Shaping a minibinder for a short-subunit dehydrogenase

How does a small helical protein cover a surface where oily and charged side chains lie close together? This site on a short-subunit dehydrogenase from Weeksellaceae mixes aromatic rings, which favor burial, with lysines and acids, which need water or polar partners.

The target sequence is: MNIIVTGASRGIGYDVVLEFSKSRDNRIIAIARDYDKLIELQKKCFENYQNKIEIVKFDITTDVIHNNELLNVLKEIETVDIFINNAGILINKKFENLSQEDWSLTFATNVFGPINLIKLIYPKLKNSGFAHIVNISSIGGLERSKKFSGLSAYSASKAALINLTECMAEEFLEDNIFCNCLSLGAINTQMFKEAFPSYNAEISSAEISKFICDFSKKYRKFFNGKVIPIAVSTP

The starting binder, our first working design, has 82 residues: SSPEAQELVRAILEMLRQPSGLAILLHLMFETGDLDEDDVEAAGSREEIVDLVARAFLRMVGAPDDEEALEELKAAVRRAMS

In silico complex, binder last:
Amino acid sequence: MNIIVTGASRGIGYDVVLEFSKSRDNRIIAIARDYDKLIELQKKCFENYQNKIEIVKFDITTDVIHNNELLNVLKEIETVDIFINNAGILINKKFENLSQEDWSLTFATNVFGPINLIKLIYPKLKNSGFAHIVNISSIGGLERSKKFSGLSAYSASKAALINLTECMAEEFLEDNIFCNCLSLGAINTQMFKEAFPSYNAEISSAEISKFICDFSKKYRKFFNGKVIPIAVSTP
Amino acid sequence: SSPEAQELVRAILEMLRQPSGLAILLHLMFETGDLDEDDVEAAGSREEIVDLVARAFLRMVGAPDDEEALEELKAAVRRAMS
Repeated sequence: MNIIVTGASRGIGYDVVLEFSKSRDNRIIAIARDYDKLIELQKKCFENYQNKIEIVKFDITTDVIHNNELLNVLKEIETVDIFINNAGILINKKFENLSQEDWSLTFATNVFGPINLIKLIYPKLKNSGFAHIVNISSIGGLERSKKFSGLSAYSASKAALINLTECMAEEFLEDNIFCNCLSLGAINTQMFKEAFPSYNAEISSAEISKFICDFSKKYRKFFNGKVIPIAVSTP
Repeated sequence: SSPEAQELVRAILEMLRQPSGLAILLHLMFETGDLDEDDVEAAGSREEIVDLVARAFLRMVGAPDDEEALEELKAAVRRAMS
């Protein structure tokens, strides 16, 4: 499968690339700003799984049509089967202290950049025959979820991404492109614990990458236009 | 089917009403082997997928021949996928 992952230099995106690289049938394009971390990831994927991933230094807030490295890598593939939209920024400031620049950077990274990248790769998503866009959001972006002081710009940007997921799922259905959102954070797991007492309904940070990969590939036929809150525990 | 299996079917039905319920239950069934990726990929229709998943739930709870629970589970899976 041809797979693009943004925000790949650390955290969830890094681990998602590692998990996908376990299959040699996967061609992976890992995109992030930190090129040194991408080199480290590429080396690890090759040493552990004999998978030569492709890496692209790209700032998602910049103009996609002017990044020659990104365009050159994309020229070599006819299809994109899975796009993991994980790039994001969190600025934690009280509402009265958030500058226009803070708001602009938050929305450029979390909303507009992903839109521009999806537009660039859209012909390849369509050419897949059954593509899947997976947007990584946060529980804080969900309607009626608990909100936290200092996170208004972040939460608003993630709510925008959630709504956009639903709009894209409707519009892209005729091209057989599914679009879903995974909203990560703490949720009530009591019902799962009562039903399956030997199963932990919280997903550890180490297990979340496997879940995202399985959701994007194994479960892709089950969901379109869905916003799915997932409990994530910290070690 | 046993009272214990009927309790578990009710719990699955309740979980399927939650936004994350189907995704979490699918994750569990793939981890246990009650659902196979090759069978899902081979399914040619949405109703074949619904039937496959509902039968996997019944195997997981130990009630593979409960036709009444099968129809309830299929309706719930269909709703969760829509």

Every structure and outcome here is computed, and nothing was measured.

What happens with H27L, in the binder's second helix? Computed binding stays about level, and His27 remains. Leucine gives up the side-chain hydrogen bond to target Tyr219 but keeps the backbone one, still meets Phe211 and adds Ile203. New nonpolar contact may offset the lost bond.

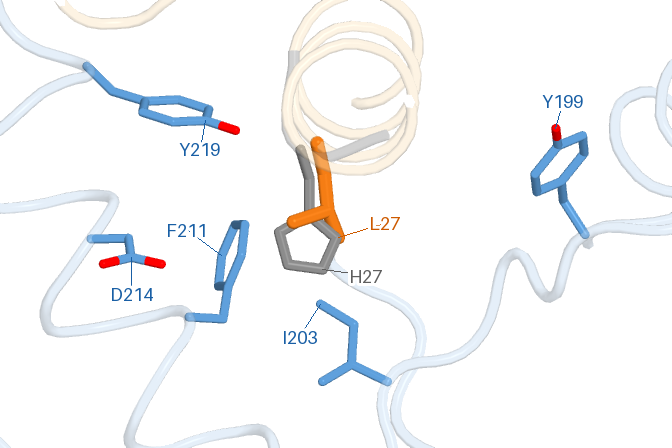
H27L, with the old side chain gray, the new one orange and target residues, including Ile203, Phe211 and Tyr219, blue. These views use one predicted model apiece and draw its polar contacts as dashes; the discussion ignores those that don't recur across predictions.

How does the neighboring mutation L26Q fare? It is predicted to bind more weakly and is dropped. Binder Leu26 rests against target Tyr219, Phe222 and Phe223, whereas the glutamine variant cannot be placed reliably. Burying a polar amide among those rings is probably costly.

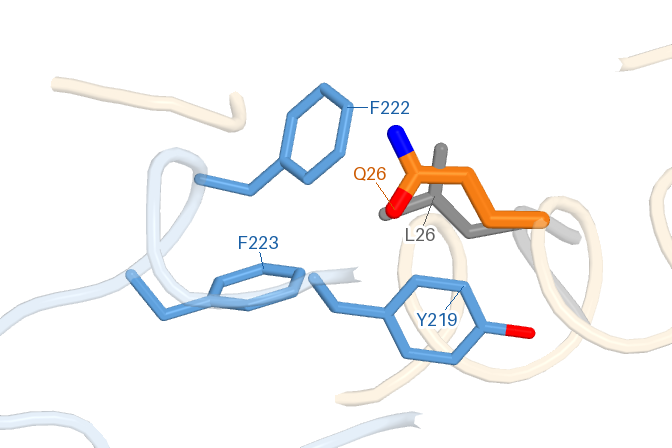
L26Q beside target Tyr219, Phe222 and Phe223.

What about L26W together with A11Y, in the first helix? Computed binding goes down, so neither is kept. Binder Ala11 touched target Ala195 and Leu26 met the aromatic cluster, but now no dependable arrangement emerges. Either larger ring could crowd the interface.

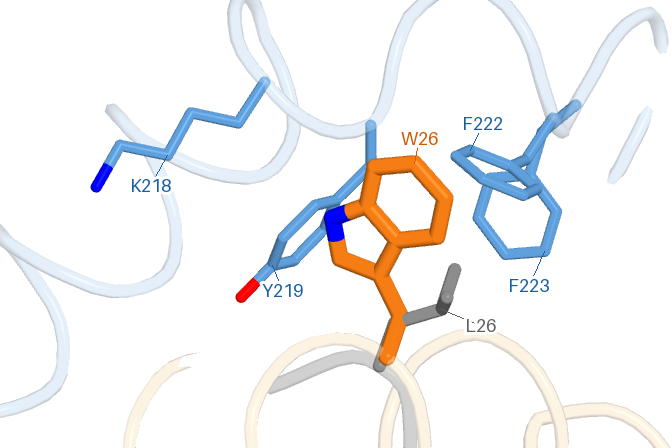
L26W laid onto the earlier design's pose, near target Lys218, Tyr219, Phe222 and Phe223.

What does reversing a charge in the first helix, E7R, do? It brings a predicted gain and joins the working design. Neither side chain touches the target consistently, and binder Ala11 loses its contact with target Ala195, so the contacts do not explain the result.

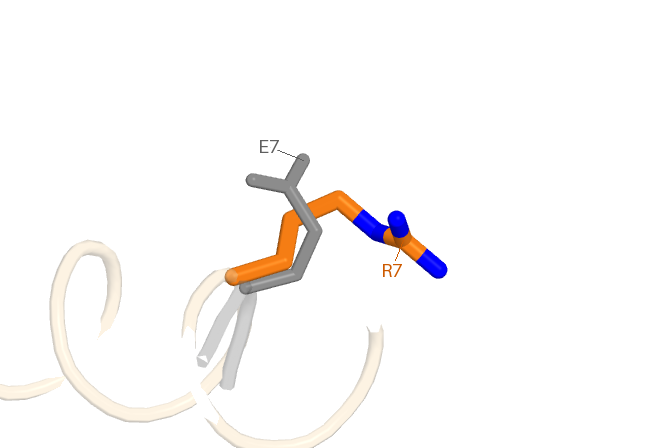
E7R, with no target residue close enough to be drawn.

How does A23V, in the second helix, compare? Predicted binding is essentially unchanged, and alanine stays. Alanine meets only target Phe223, while valine also reaches Phe211, Phe215, Tyr219 and Ile228. Touching more residues need not mean fitting better.

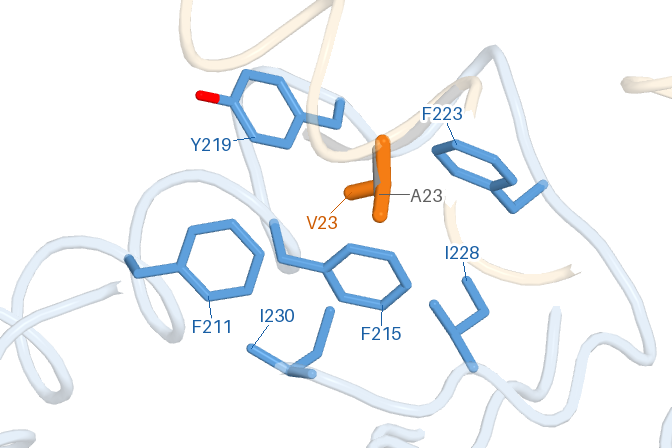
A23V among target Phe211, Phe215, Tyr219, Phe223 and Ile228.

What if L28K, in the second helix, accompanies I49V, in the fourth? Computed binding holds steady, and neither is adopted. Lysine keeps target Tyr199 but trades Phe192 for a hydrogen bond to the Asn200 backbone. Valine keeps target Phe222 and loses Lys221. These effects may cancel, or each may be small.

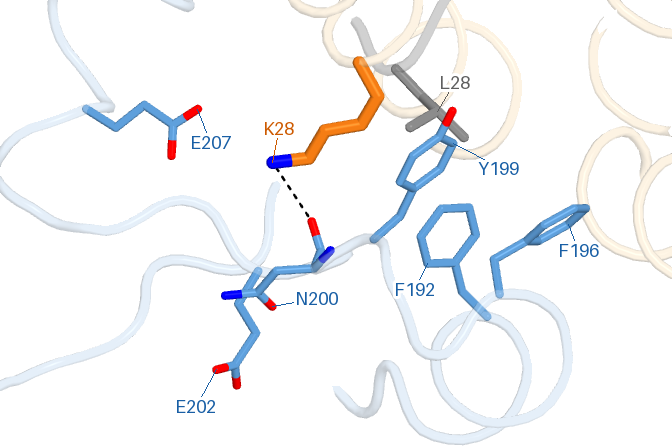
L28K near target Phe192, Phe196, Tyr199 and Asn200.

What comes of L26F alone? It is predicted to destabilize the complex, so leucine stays. Both side chains contact target Phe222 and Phe223, leaving no obvious cause. Taken with the glutamine and tryptophan variants, this suggests that leucine's shape matters as well as its oiliness.

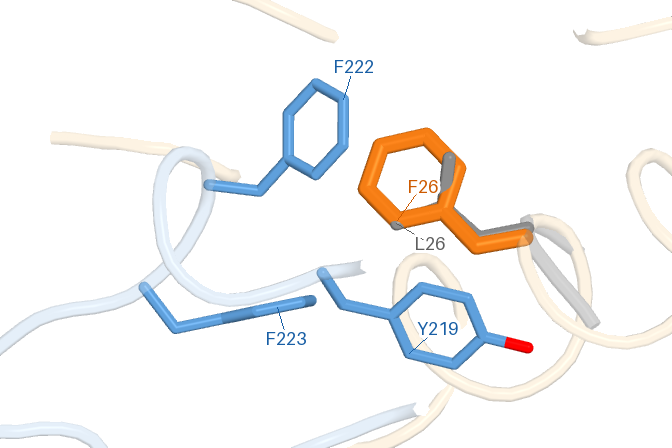
L26F beside target Tyr219, Phe222 and Phe223.

And E14F, in the first helix, combined with A23I? The pair gives a predicted loss and is set aside. Phenylalanine touches target Met191 as glutamate did, while binder Met15 loses that contact. Isoleucine reaches the same target residues as valine, plus Ile230. Crowding is possible, but neither mutation can be singled out.

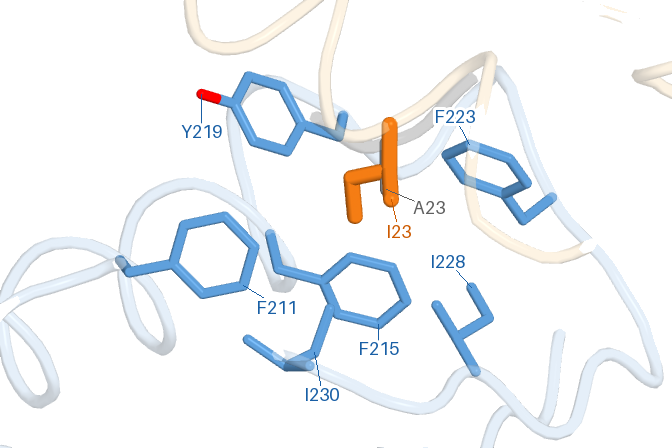
A23I among target Phe211, Phe215, Tyr219, Phe223, Ile228 and Ile230.

Where does A23Y with L26E take us? Computed binding falls sharply, and both are discarded. The original residues shared target Phe223, with Leu26 also on Phe222; the variant has no trustworthy placement. A bulky ring in limited space, a buried charge, or both could be responsible.

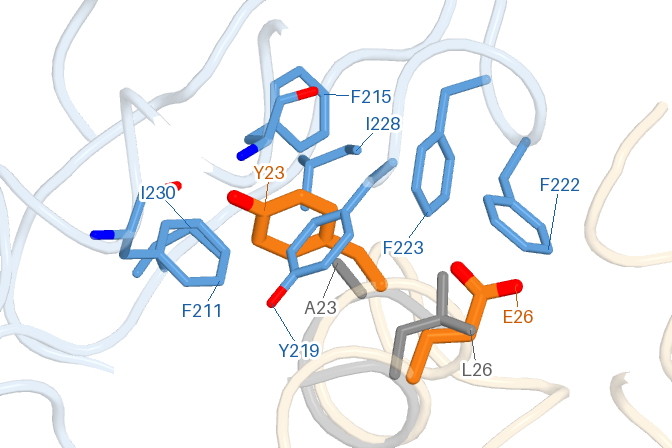
A23Y and L26E laid onto the earlier design's pose, near target Tyr219, Phe222 and Phe223.

What does L22W do, early in the second helix? This variant is predicted to bind more tightly and becomes the working design. Leucine touched only target Phe223. Tryptophan also covers Phe222 and hydrogen-bonds to its backbone, so the broad indole ring, with its NH donor, seems well suited here.

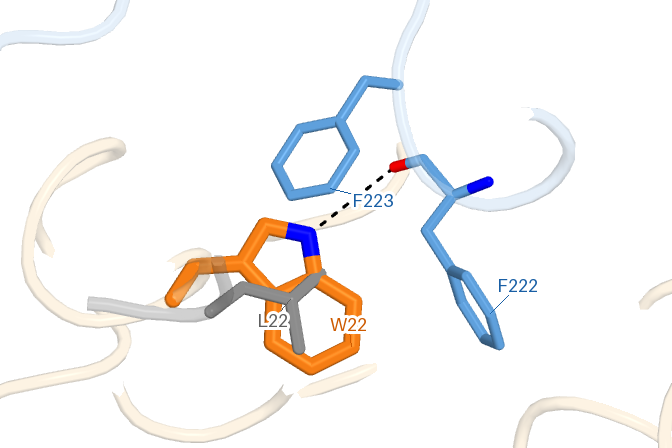
L22W beside target Phe222 and Phe223.

Back at binder position 27, how does H27Y fare? Computed binding goes down, and histidine is retained. Tyrosine keeps target Phe211 and hydrogen-bonds to Glu207, but loses both packing and hydrogen bonding with Tyr219. The tolerated leucine kept a backbone bond to Tyr219, so some link to that residue may matter.

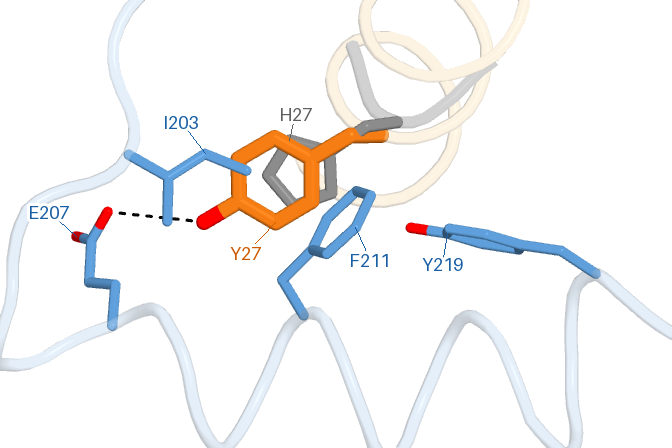
H27Y near target Ile203, Glu207, Phe211 and Tyr219.

What follows from S20M, in the second helix, with E37W, in the third? The result is a large predicted loss, and neither is kept. Methionine adds target Ile187 to serine's Pro229 contact, and tryptophan stays against Lys218. Elsewhere, binder Leu28 and Thr32 lose target Phe192 and Tyr199, respectively, perhaps because the second helix shifts.

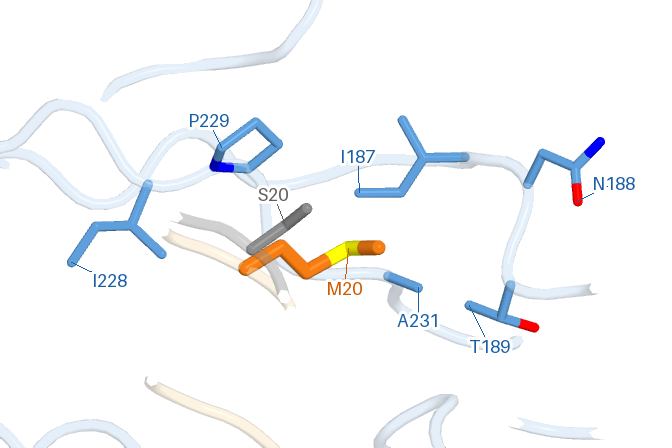
S20M near target Ile187, Ile228 and Pro229.

What about E37Y by itself? Computed binding hardly moves, so glutamate stays. Tyrosine lies against target Lys218 just as glutamate does. The position evidently accepts a ring, although that does not tell us whether tryptophan was harmless in the previous pair.

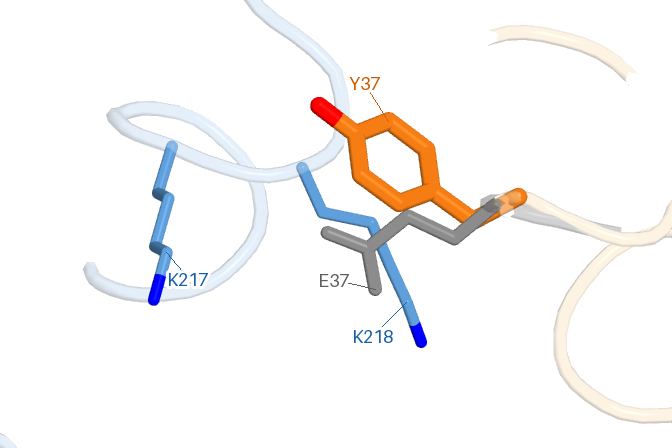
E37Y beside target Lys217 and Lys218.

How do A11L and L25Y, in the first and second helices, behave together? They are predicted to destabilize the complex severely and are dropped. Binder Ala11 only grazed target Met191 and Ala195, while Leu25 nestled against Phe192 and Phe196. The variant finds no reliable pose. Tyrosine may fit poorly there, though A11L could contribute.

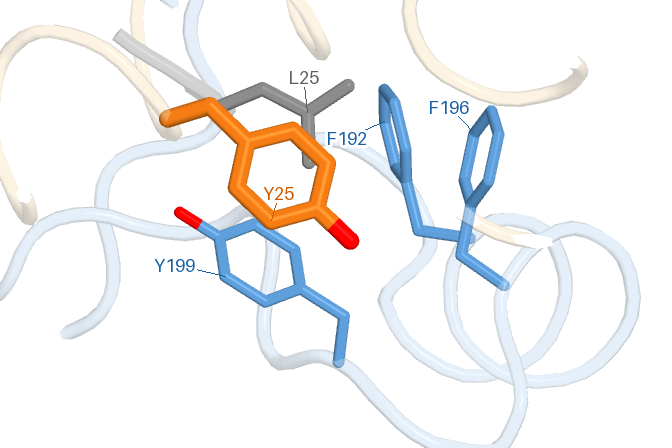
L25Y near target Phe192, Phe196 and Tyr199.

What happens with T32R, in the second helix, and V53A, in the fourth? Computed binding goes up, and both enter the working design. Arginine keeps threonine's contact with target Tyr199 and adds a hydrogen bond to it, while alanine largely withdraws from Phe222. Binder Glu41 and Ala43 gain backbone hydrogen bonds to target Lys221. The added bonds may help, but the credit belongs to the pair.

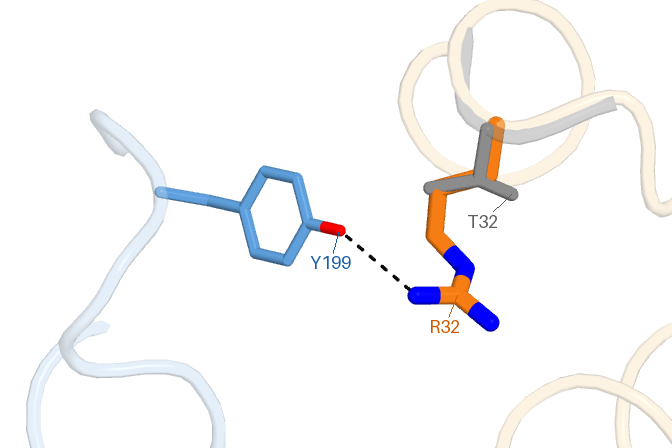
T32R beside target Tyr199.

What is the effect of F30L, in the second helix? The variant is predicted to bind far more weakly, so phenylalanine stays. Its ring spans target Lys218, Tyr219 and Phe222, whereas leucine reaches only Tyr219. The smaller side chain probably leaves this patch poorly covered.

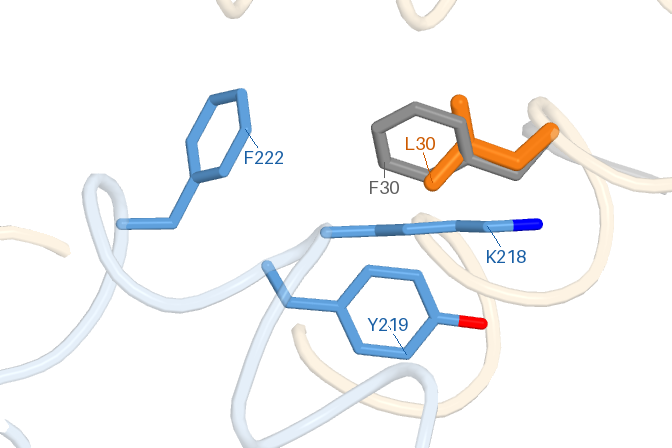
F30L beside target Lys218, Tyr219 and Phe222.

The best design overall carries E7R, L22W, T32R and V53A, and is predicted to bind far more tightly than the start: SSPEAQRLVRAILEMLRQPSGWAILLHLMFERGDLDEDDVEAAGSREEIVDLAARAFLRMVGAPDDEEALEELKAAVRRAMS

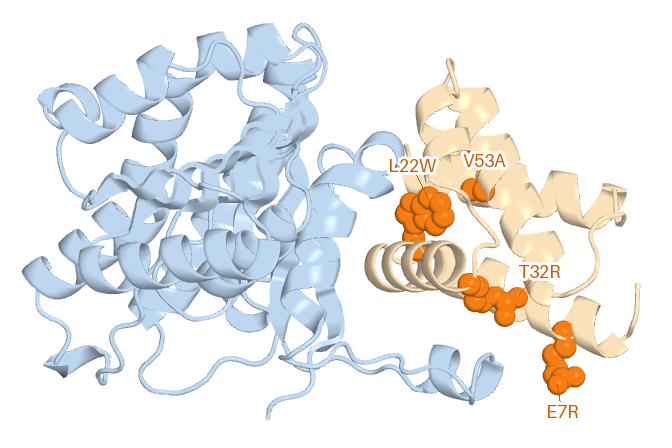
The whole final complex, with the target pale blue, the binder pale orange and side chains that differ from the start as orange spheres.

So what does this target want from a binder? The predictions favor a largely nonpolar second helix covering two aromatic patches. Around target Tyr219, Phe222 and Phe223, they favor broad rings at binder positions 22 and 30 and leucine at 26. Alanine or valine serves at 23, and histidine or leucine at 27. Against target Phe192, Phe196 and Tyr199, the modelled binder places Met15, Ile24, Leu25 and Leu28, with Arg32 supplying a hydrogen bond. Arg32 is supported only together with Ala53, and Arg7 is favored without a clear structural reason.

The predictions argue against polar or aromatic replacements for binder Leu26, tyrosine at 27 and shrinking Phe30 to leucine. Added bulk at 11, 20 or 25, or beyond valine at 23, is also suspect, though that evidence comes only from paired mutations.